How does an antibody hold on to a surface crowded with charge? Our site, on a DUF721 domain-containing protein from an Armatimonadota bacterium, is a patch of helices and loops where carboxylates mingle with arginines, amides and a few nonpolar side chains. Covering a polar group strips away its water, and a binder has to repay that cost.

The target sequence is: MKRIHDLLSGVFEDQDVLKAVRAQIVMKNWSQIVGDMVATHSEPDRYDRGTLWIAATGTAWAQEIRMQEELILNRLNEAADEPNLFEKIRVGVRKTRR

The starting binder is an antibody Fv: VH: QVQLQQSGAELVRPGTSVKISCKASGYTYTDYYIGWVKQRPGHGLEWIGDIVPSNGKTNYNEKFKGKATLTADTSSSTAYMQLSSLTSEDSAVYFCATRRGGLSYWGQGTTLTVSS VL: DIQMTQSSSSFSVSLGDRTTITCKASEDVNGLIAWFQQKPGNAPRLLISGFGTLQTGVPSRFSGSGSGKDYTLSITSLQTEDVATYYCQQRFNKPLTFGGGTKLEIK

Folding the sequences together gives this model.
């Protein structure tokens, strides 16, 4: 069975669609990529044209995540095998623990 | 169809420099990593570093800083690795390889022999 | 640097059998492991990318699994064309590092 990445690359040449699909696969593995500490206190919300929106479980964790932007972006792009897939994070605060 | 064609084998003297090329053809998308890998008999595979041709950003294995210099020319779709101050320890097969969205293409390898 | 250890340097397997090749990381690599096949005289070929993702054109008899520090490449129903050396590579932290390789032979 072909992998979904390869199938889309062979059928679609639309760069925005390919990027969105790759971003969703990476976001699905959020906890593995960012590690337990960050993952316990955050979740990815959405991806739009290089920007990843992250919901954090409080202002302290939102600030911690913002301070680690370069590290998080590097890990996400390495996991995607795509160097400029994630260009920026935007972090909001949620009232839920998740 | 994506292909990576590397420059031919090199036989060089210690203390000199060499520049290995890696020409990519068949790409319709320009944001990818080009990595370089060293292989010696009995030493397995070593990652030297990578470069992103679209913006020139490089990452080097610290072991190869000062030894290897990675560059890319987007107009010719060619990446380069220069190896300087060559010693017999630099004798190896060198590969370039791409990484992009779950796809990986490898050059055929360039054999470098450093002989006194 | 994260060290990758493949404890078996070589072993022999019968055609049609299931085999596994193991790879241990010195630190957690969180599923970001790639597996390569290399035959003599050829460049390595990527079989499995991160999170067990099978590459295009790679037979479904290959699969990757594991977590934390411990990872395996499985080959079900071994074929003659599977004779090669297999390398793991962690892609969690740079420098990207390879295991020492495991040579697979047919008895």
């Amino acid at each position: 069975m072909k992998r979904i990445h390869d199938l889309l690359s062979g059928v679609f040449e639309d760069q925005d669609v390919l990027k969105a699909v790759r971003a969703q696969i990476v976001m699905k593995n959020w906890s593995q990529i960012v590690g337990d500490m960050v993952a316990t206190h955050s979740e990815p919300d959405r991806y739009d044209r290089g920007t990843l929106w992250i919901a954090a479980t409080g202002t302290a964790w939102a600030q911690e995540i913002r301070m680690q932007e370069e590290l998080i972006l590097n890990r996400l792009n390495e996991a995607a095998d795509e160097p400029n897939l994630f260009e920026k994070i935007r972090v909001g605060v949620r009232k839920t623990r998740r | 169809q994506v292909q990576l064609q590397q420059s031919g084998a090199e036989l060089v003297r210690p203390g000199t420099s060499v520049k290995i090329s890696c020409k990519a053809s068949g790409y319709t998308y320009t944001d990818y990593y080009i990595g370089w890998v060293k292989q010696r008999p009995g030493h397995g595979l070593e990652w030297i570093g990578d470069i992103v041709p679209s913006n020139g950003k490089t990452n080097y294995n610290e072991k190869f800083k000062g030894k290897a210099t990675l560059t890319a020319d987007t107009s010719s779709s060619t990446a380069y690795m220069q190896l300087s101050s060559l010693t017999s320890e630099d004798s190896a097969v060198y590969f370039c390889a791409t990484r992009r969205g779950g796809l990986s293409y490898w050059g055929q390898g360039t054999t470098l022999t450093v002989s006194s | 640097d994260i060290q990758m250890t493949q404890s078996s340097s070589s072993f022999s397997v019968s055609l049609g059998d299931r085999t596994t090749i193991t790879c241990k990381a010195s630190e957690d690599v969180n599923g970001l492991i790639a597996w390569f096949q290399q035959k003599p005289g050829n460049a390595p070929r990527l079989l499995i990318s991160g999170f067990g993702t099978l590459q295009t054109g790679v037979p479904s008899r290959f699969s990757g699994s594991g977590s934390g520090k411990d990872y395996t490449l499985s080959i079900t129903s071994l074929q003659t064309e599977d004779v090669a050396t297999y390398y793991c590579q962690q892609r969690f932290n740079k420098p990207l590092t390879f295991g020492g390789g495991t040579k697979l032979e047919i008895k």

Every structure and every effect on binding here is inferred by computation, and none has been measured. The prefixes H: and L: mark the binder's heavy and light chains, target residues have no prefix, and numbering runs sequentially along each chain, not by an antibody scheme. Each variant is compared with the baseline, the best design so far.

We begin in CDR-H1 with H:Y33W, which is predicted to be beneficial. Tyrosine hydrogen-bonds to E78 and rests against D81, E82 and P83. Tryptophan gives up that bond but extends the packing to N77 and E78. The broader cover plausibly makes up for this loss, and for that of a hydrogen bond from H:Y29 to E82. This variant becomes the baseline.

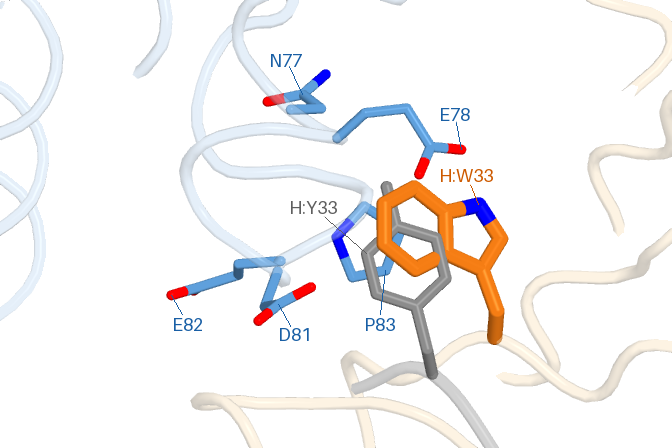
H:Y33W is shown with the old side chain in gray, the new one in orange, and target residues N77, E78, D81, E82 and P83 in blue. In every panel, a dashed line is a polar contact in that particular model; some don't hold up in repeat predictions, and the text doesn't count them.

In CDR-L1, L:N30L is predicted to be deleterious. Both side chains lie against Q32, but leucine cannot make asparagine's hydrogen bond to the backbone there, which is the likely cost. L:F51 also loses touch with N29.

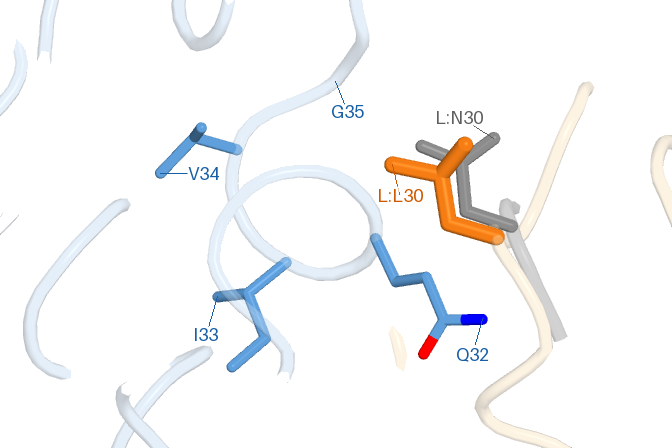
L:N30L appears beside target residues Q32, I33, V34 and G35.

For H:W33S the prediction is neutral. Serine keeps only the contact with P83, and the hydrogen bond from H:D31 to N84 goes, while L:R91 settles against E78. The contacts do not explain why so much packing is dispensable. The baseline keeps tryptophan.

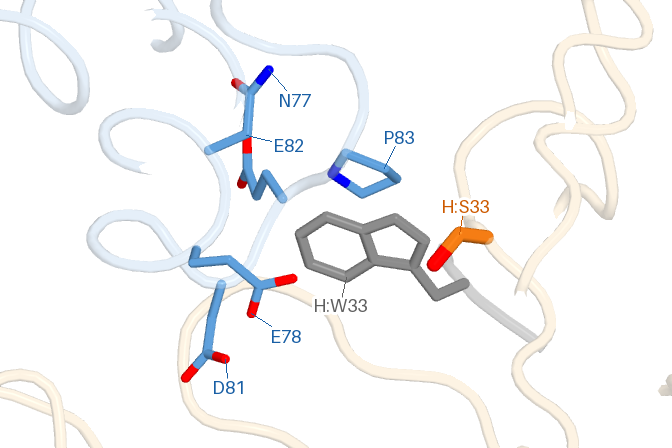
H:W33S is drawn with target residues N77, E78, D81, E82 and P83.

H:W33L, at the same position, is predicted to be deleterious. Leucine also reaches only P83. H:D31 and H:S54 lose hydrogen bonds to N84 and H:R99 loses its packing against D81, although the light chain gains contacts with N74 and E78. Since serine is tolerated, size alone cannot be the reason, and these surrounding losses may matter more.

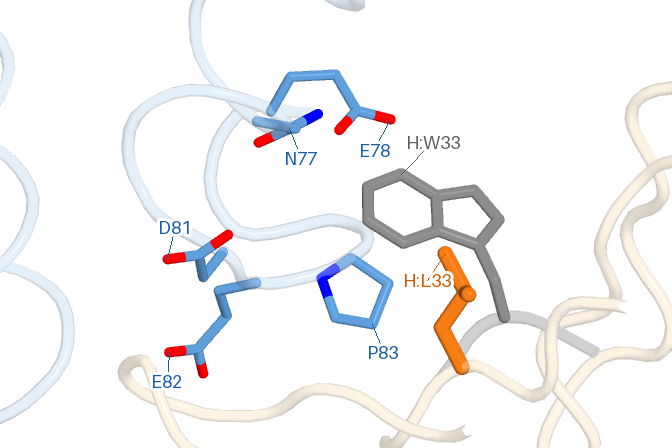
H:W33L is drawn with target residues N77, E78, D81, E82 and P83.

Moving to CDR-L3, L:N93K has a deleterious predicted effect. Asparagine hydrogen-bonds to R75, whereas lysine finds no lasting partner. This fits the chemistry, because an amide can accept a hydrogen bond from arginine and a charged amine cannot.

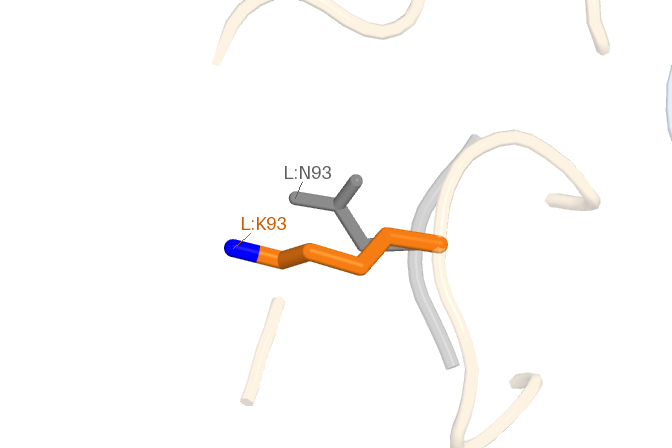
L:N93K is shown with the old binder overlaid on the new pose and no target residue near enough to draw.

The CDR-H3 mutation H:R99W is predicted to be deleterious. Arginine forms salt bridges with E78 and D81, and tryptophan retains only the packing against D81. An aromatic ring seems a poor substitute for a positive charge beside these carboxylates.

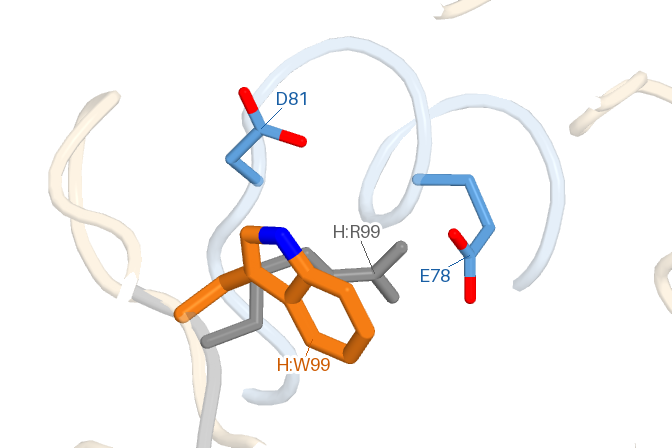
H:R99W appears beside target residues E78 and D81.

Back in CDR-L1, L:N30R is predicted to be beneficial. Where asparagine bonds to the backbone of Q32, arginine bonds to that of I33 and lies along both Q32 and G35. Its reach and hydrogen-bond donors probably suit the end of this helix, despite the like charge of R75 nearby. Meanwhile H:R99 trades packing against D81 for a bond to the E78 backbone. The mutation joins the baseline.

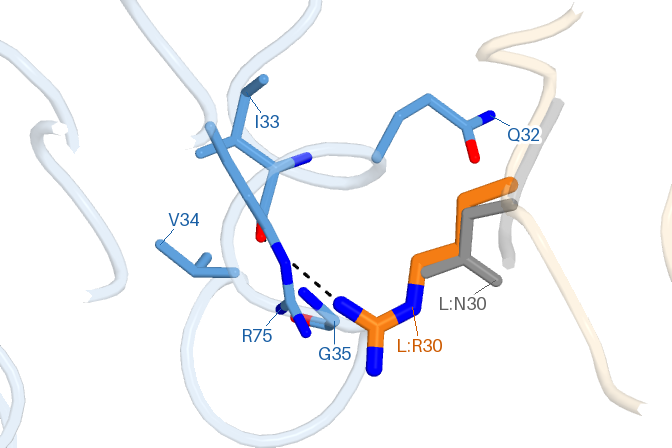
L:N30R is shown with target residues Q32, I33, V34, G35 and R75.

With L:L96R, in CDR-L3, the prediction is deleterious. Leucine only grazes E78, and arginine forms a salt bridge with it, but L:K94 loses its own bridge to that glutamate. One ion pair replaces another, perhaps at the price of crowding positive charges together.

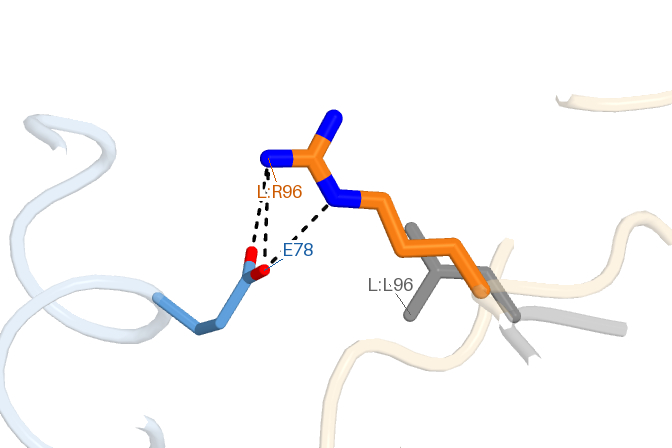
L:L96R appears beside target residue E78.

In the same loop, L:F92W is predicted to be deleterious. Either ring sits against R75, and the backbone hydrogen bond to it survives. Among several changes elsewhere, L:R30 loses its bond to the I33 backbone, so the larger ring may be disturbing a neighbour.

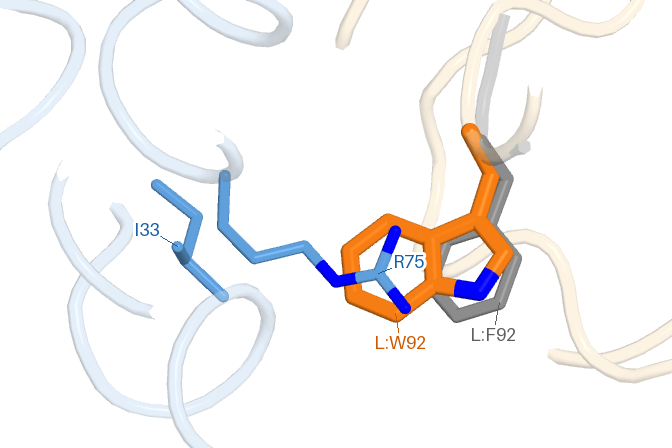
L:F92W is drawn with target residues I33 and R75, the old binder overlaid on the new pose.

H:Y32Q, in CDR-H1, comes out neutral in the prediction. Both residues merely brush P83, which suggests that this side chain contributes little. H:R99 loses its bond to the E78 backbone at no evident cost, and the baseline stays as it is.

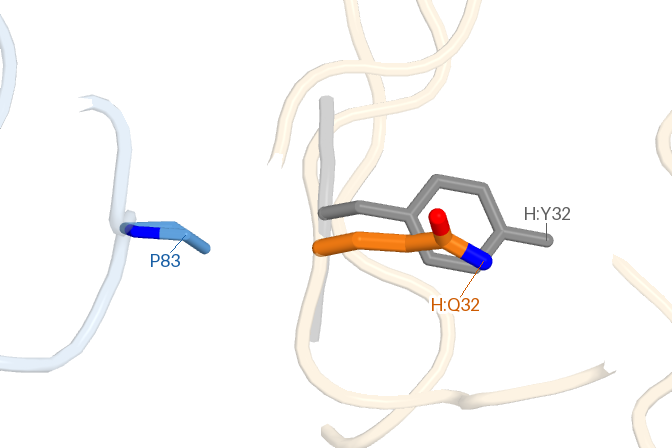
H:Y32Q appears beside target residue P83.

The CDR-L3 mutation L:K94L is predicted to be beneficial. Lysine's salt bridge to E78 disappears, and leucine makes only glancing contact with N74. Elsewhere, H:R100 gains a salt bridge to D14 and L:R30 a backbone hydrogen bond with Q32, while H:R99 loses its bond to the E78 backbone. The lysine may be redundant, since H:R99 already pairs with E78, and the benefit may be indirect. We carry this mutation forward.

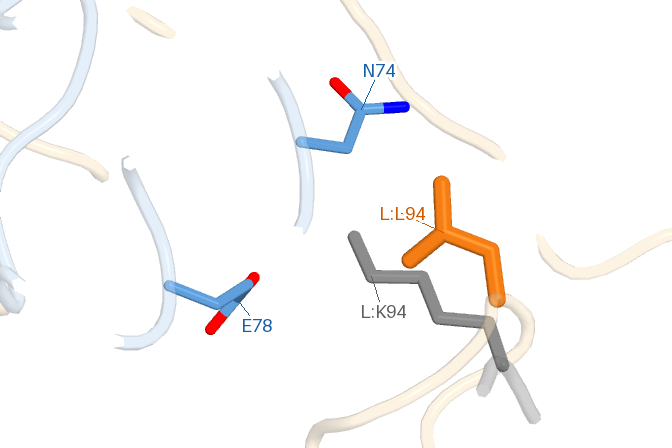
L:K94L is shown with target residues N74 and E78.

In CDR-H3, H:G102R is predicted to be neutral. Glycine scarcely meets D81, and arginine makes no persistent contact. An added positive charge apparently earns nothing without a partner, and the baseline keeps glycine.

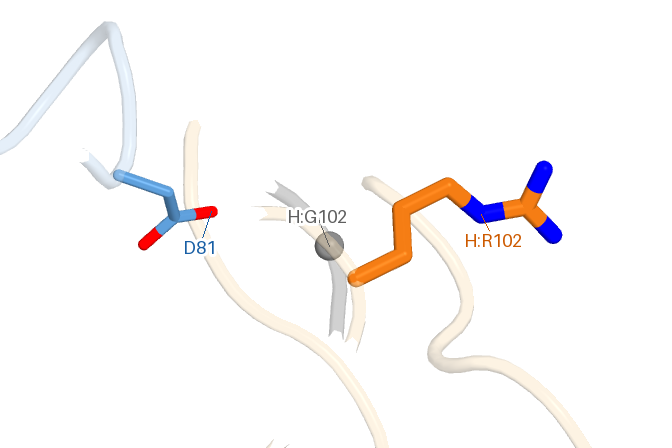
H:G102R appears beside target residue D81.

For H:D31I, in CDR-H1, the predicted effect is strongly deleterious. Aspartate lies against N84 and hydrogen-bonds to it, while isoleucine has no stable hold on the target. H:W33 also comes away from N77, E78 and D81. The neutral H:W33S variant loses that hydrogen bond and that packing too, so the contacts only partly explain a penalty this large.

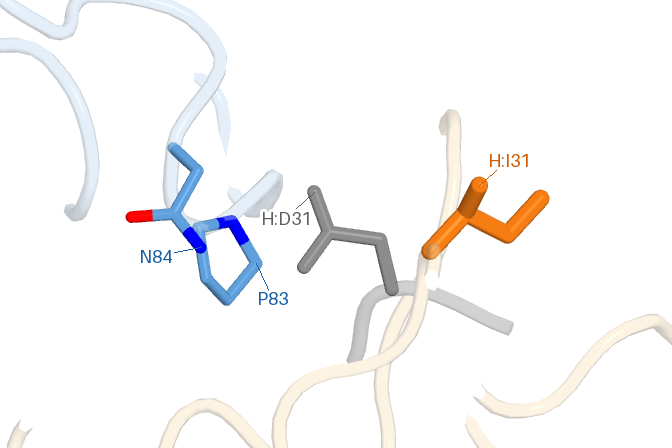
H:D31I is drawn with target residues P83 and N84.

H:V52L, in CDR-H2, is predicted to be strongly deleterious. Valine fits against P83, whereas leucine only skims N84. The binder shifts on the target, and H:W33 parts from N77, E78 and D81, though L:R91 gains a bond to the E78 backbone. The space beside the proline seems too tight for the longer side chain.

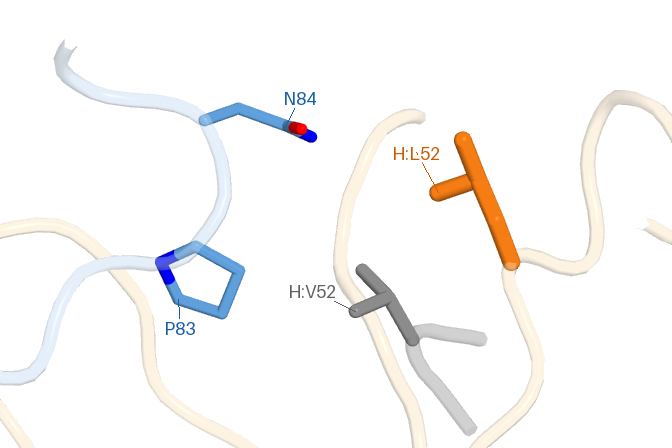
H:V52L is drawn with target residues P83 and N84.

Restoring the starting residue with L:R30N is predicted to be deleterious. Asparagine still engages Q32 but reaches neither the I33 backbone nor G35. A new salt bridge from H:R100 to E13 apparently does not compensate.

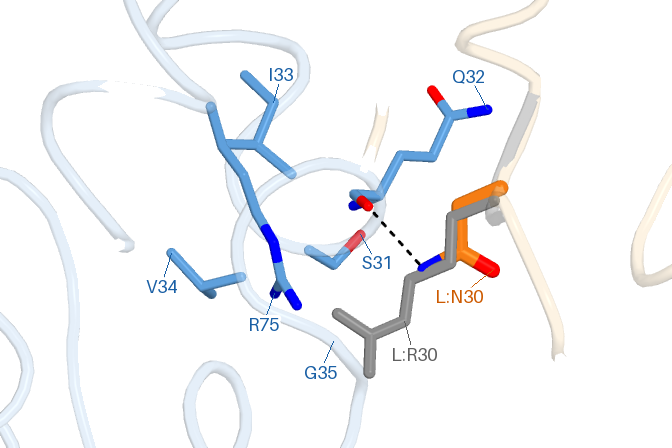
L:R30N is shown with target residues S31 through G35 and R75.

In CDR-H3, H:R100K has a deleterious predicted effect. Arginine forms salt bridges with D14 and E82 and lies against the latter, despite the like charge of R22 nearby. Lysine keeps the charge but holds none of these contacts. Arginine's longer reach and broad guanidinium group are probably what let it engage both carboxylates.

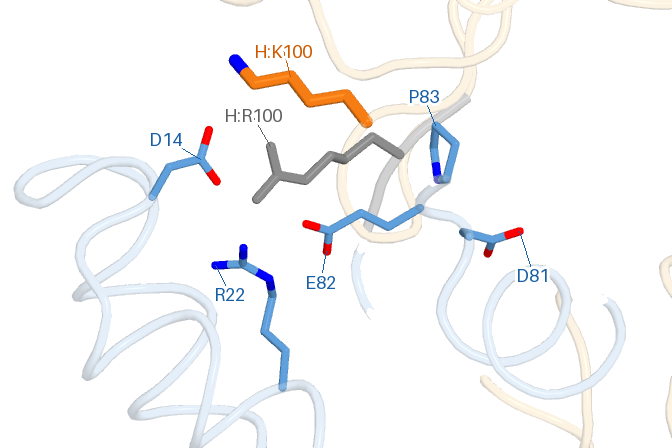
H:R100K is drawn with target residues D14, R22, D81, E82 and P83.

For L:R30L, the prediction is strongly deleterious. Leucine keeps only the packing against Q32, giving up the hydrogen bonds with Q32 and I33 and the contact with G35. H:R100 loses D14 and L:F51 loses N29, although H:G101 gains a backbone hydrogen bond to D81. Arginine, asparagine and leucine thus fall in an order that suggests this position rewards both hydrogen bonding and reach.

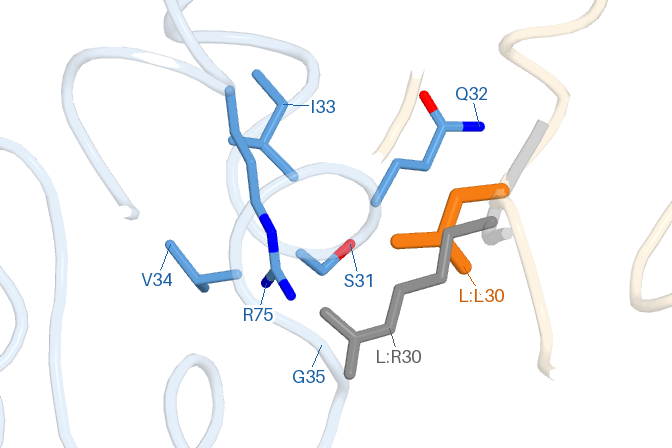
L:R30L is shown with target residues S31 through G35 and R75.

The best design carries H:Y33W, L:N30R and L:K94L. Together they are predicted to be strongly beneficial relative to the starting antibody, and the interface is modelled with confidence.

Its sequence is: VH: QVQLQQSGAELVRPGTSVKISCKASGYTYTDYWIGWVKQRPGHGLEWIGDIVPSNGKTNYNEKFKGKATLTADTSSSTAYMQLSSLTSEDSAVYFCATRRGGLSYWGQGTTLTVSS VL: DIQMTQSSSSFSVSLGDRTTITCKASEDVRGLIAWFQQKPGNAPRLLISGFGTLQTGVPSRFSGSGSGKDYTLSITSLQTEDVATYYCQQRFNLPLTFGGGTKLEIK

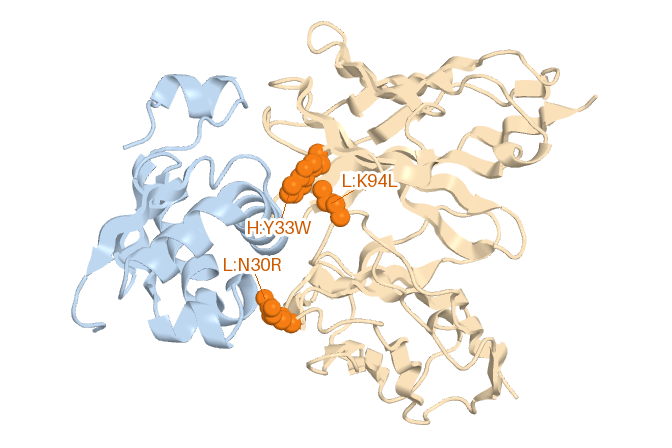
The whole final complex is shown with the target in pale blue, the binder in pale orange, and the side chains changed by H:Y33W, L:N30R and L:K94L as orange spheres.

So what does this target want from a binder? The predictions favor arginines that each reach several partners: H:R99 at E78 and D81, H:R100 at D14 and E82, and L:R30 along the helix end from Q32 to G35. Around P83 and N84 they favor a compact valine at H:52 and a hydrogen-bonding aspartate at H:31. At H:33, tryptophan does better than tyrosine or leucine, though serine does about as well. R75 is suited by the ring of L:F92 and the amide of L:N93. The model also has L:R91 and the H:G101 backbone holding D81, and L:L32 and L:F51 covering A79, but no variant tests these positions.

The predictions argue against greasy replacements for the polar side chains at L:30, H:31 and H:99, against extra bulk at H:52 and L:92, and against lysine at H:100 or L:93. Nor do they reward positive charge for its own sake. Beside E78, which already has a partner, leucine is favored over lysine at L:94 and over arginine at L:96, even though each charged residue makes a salt bridge.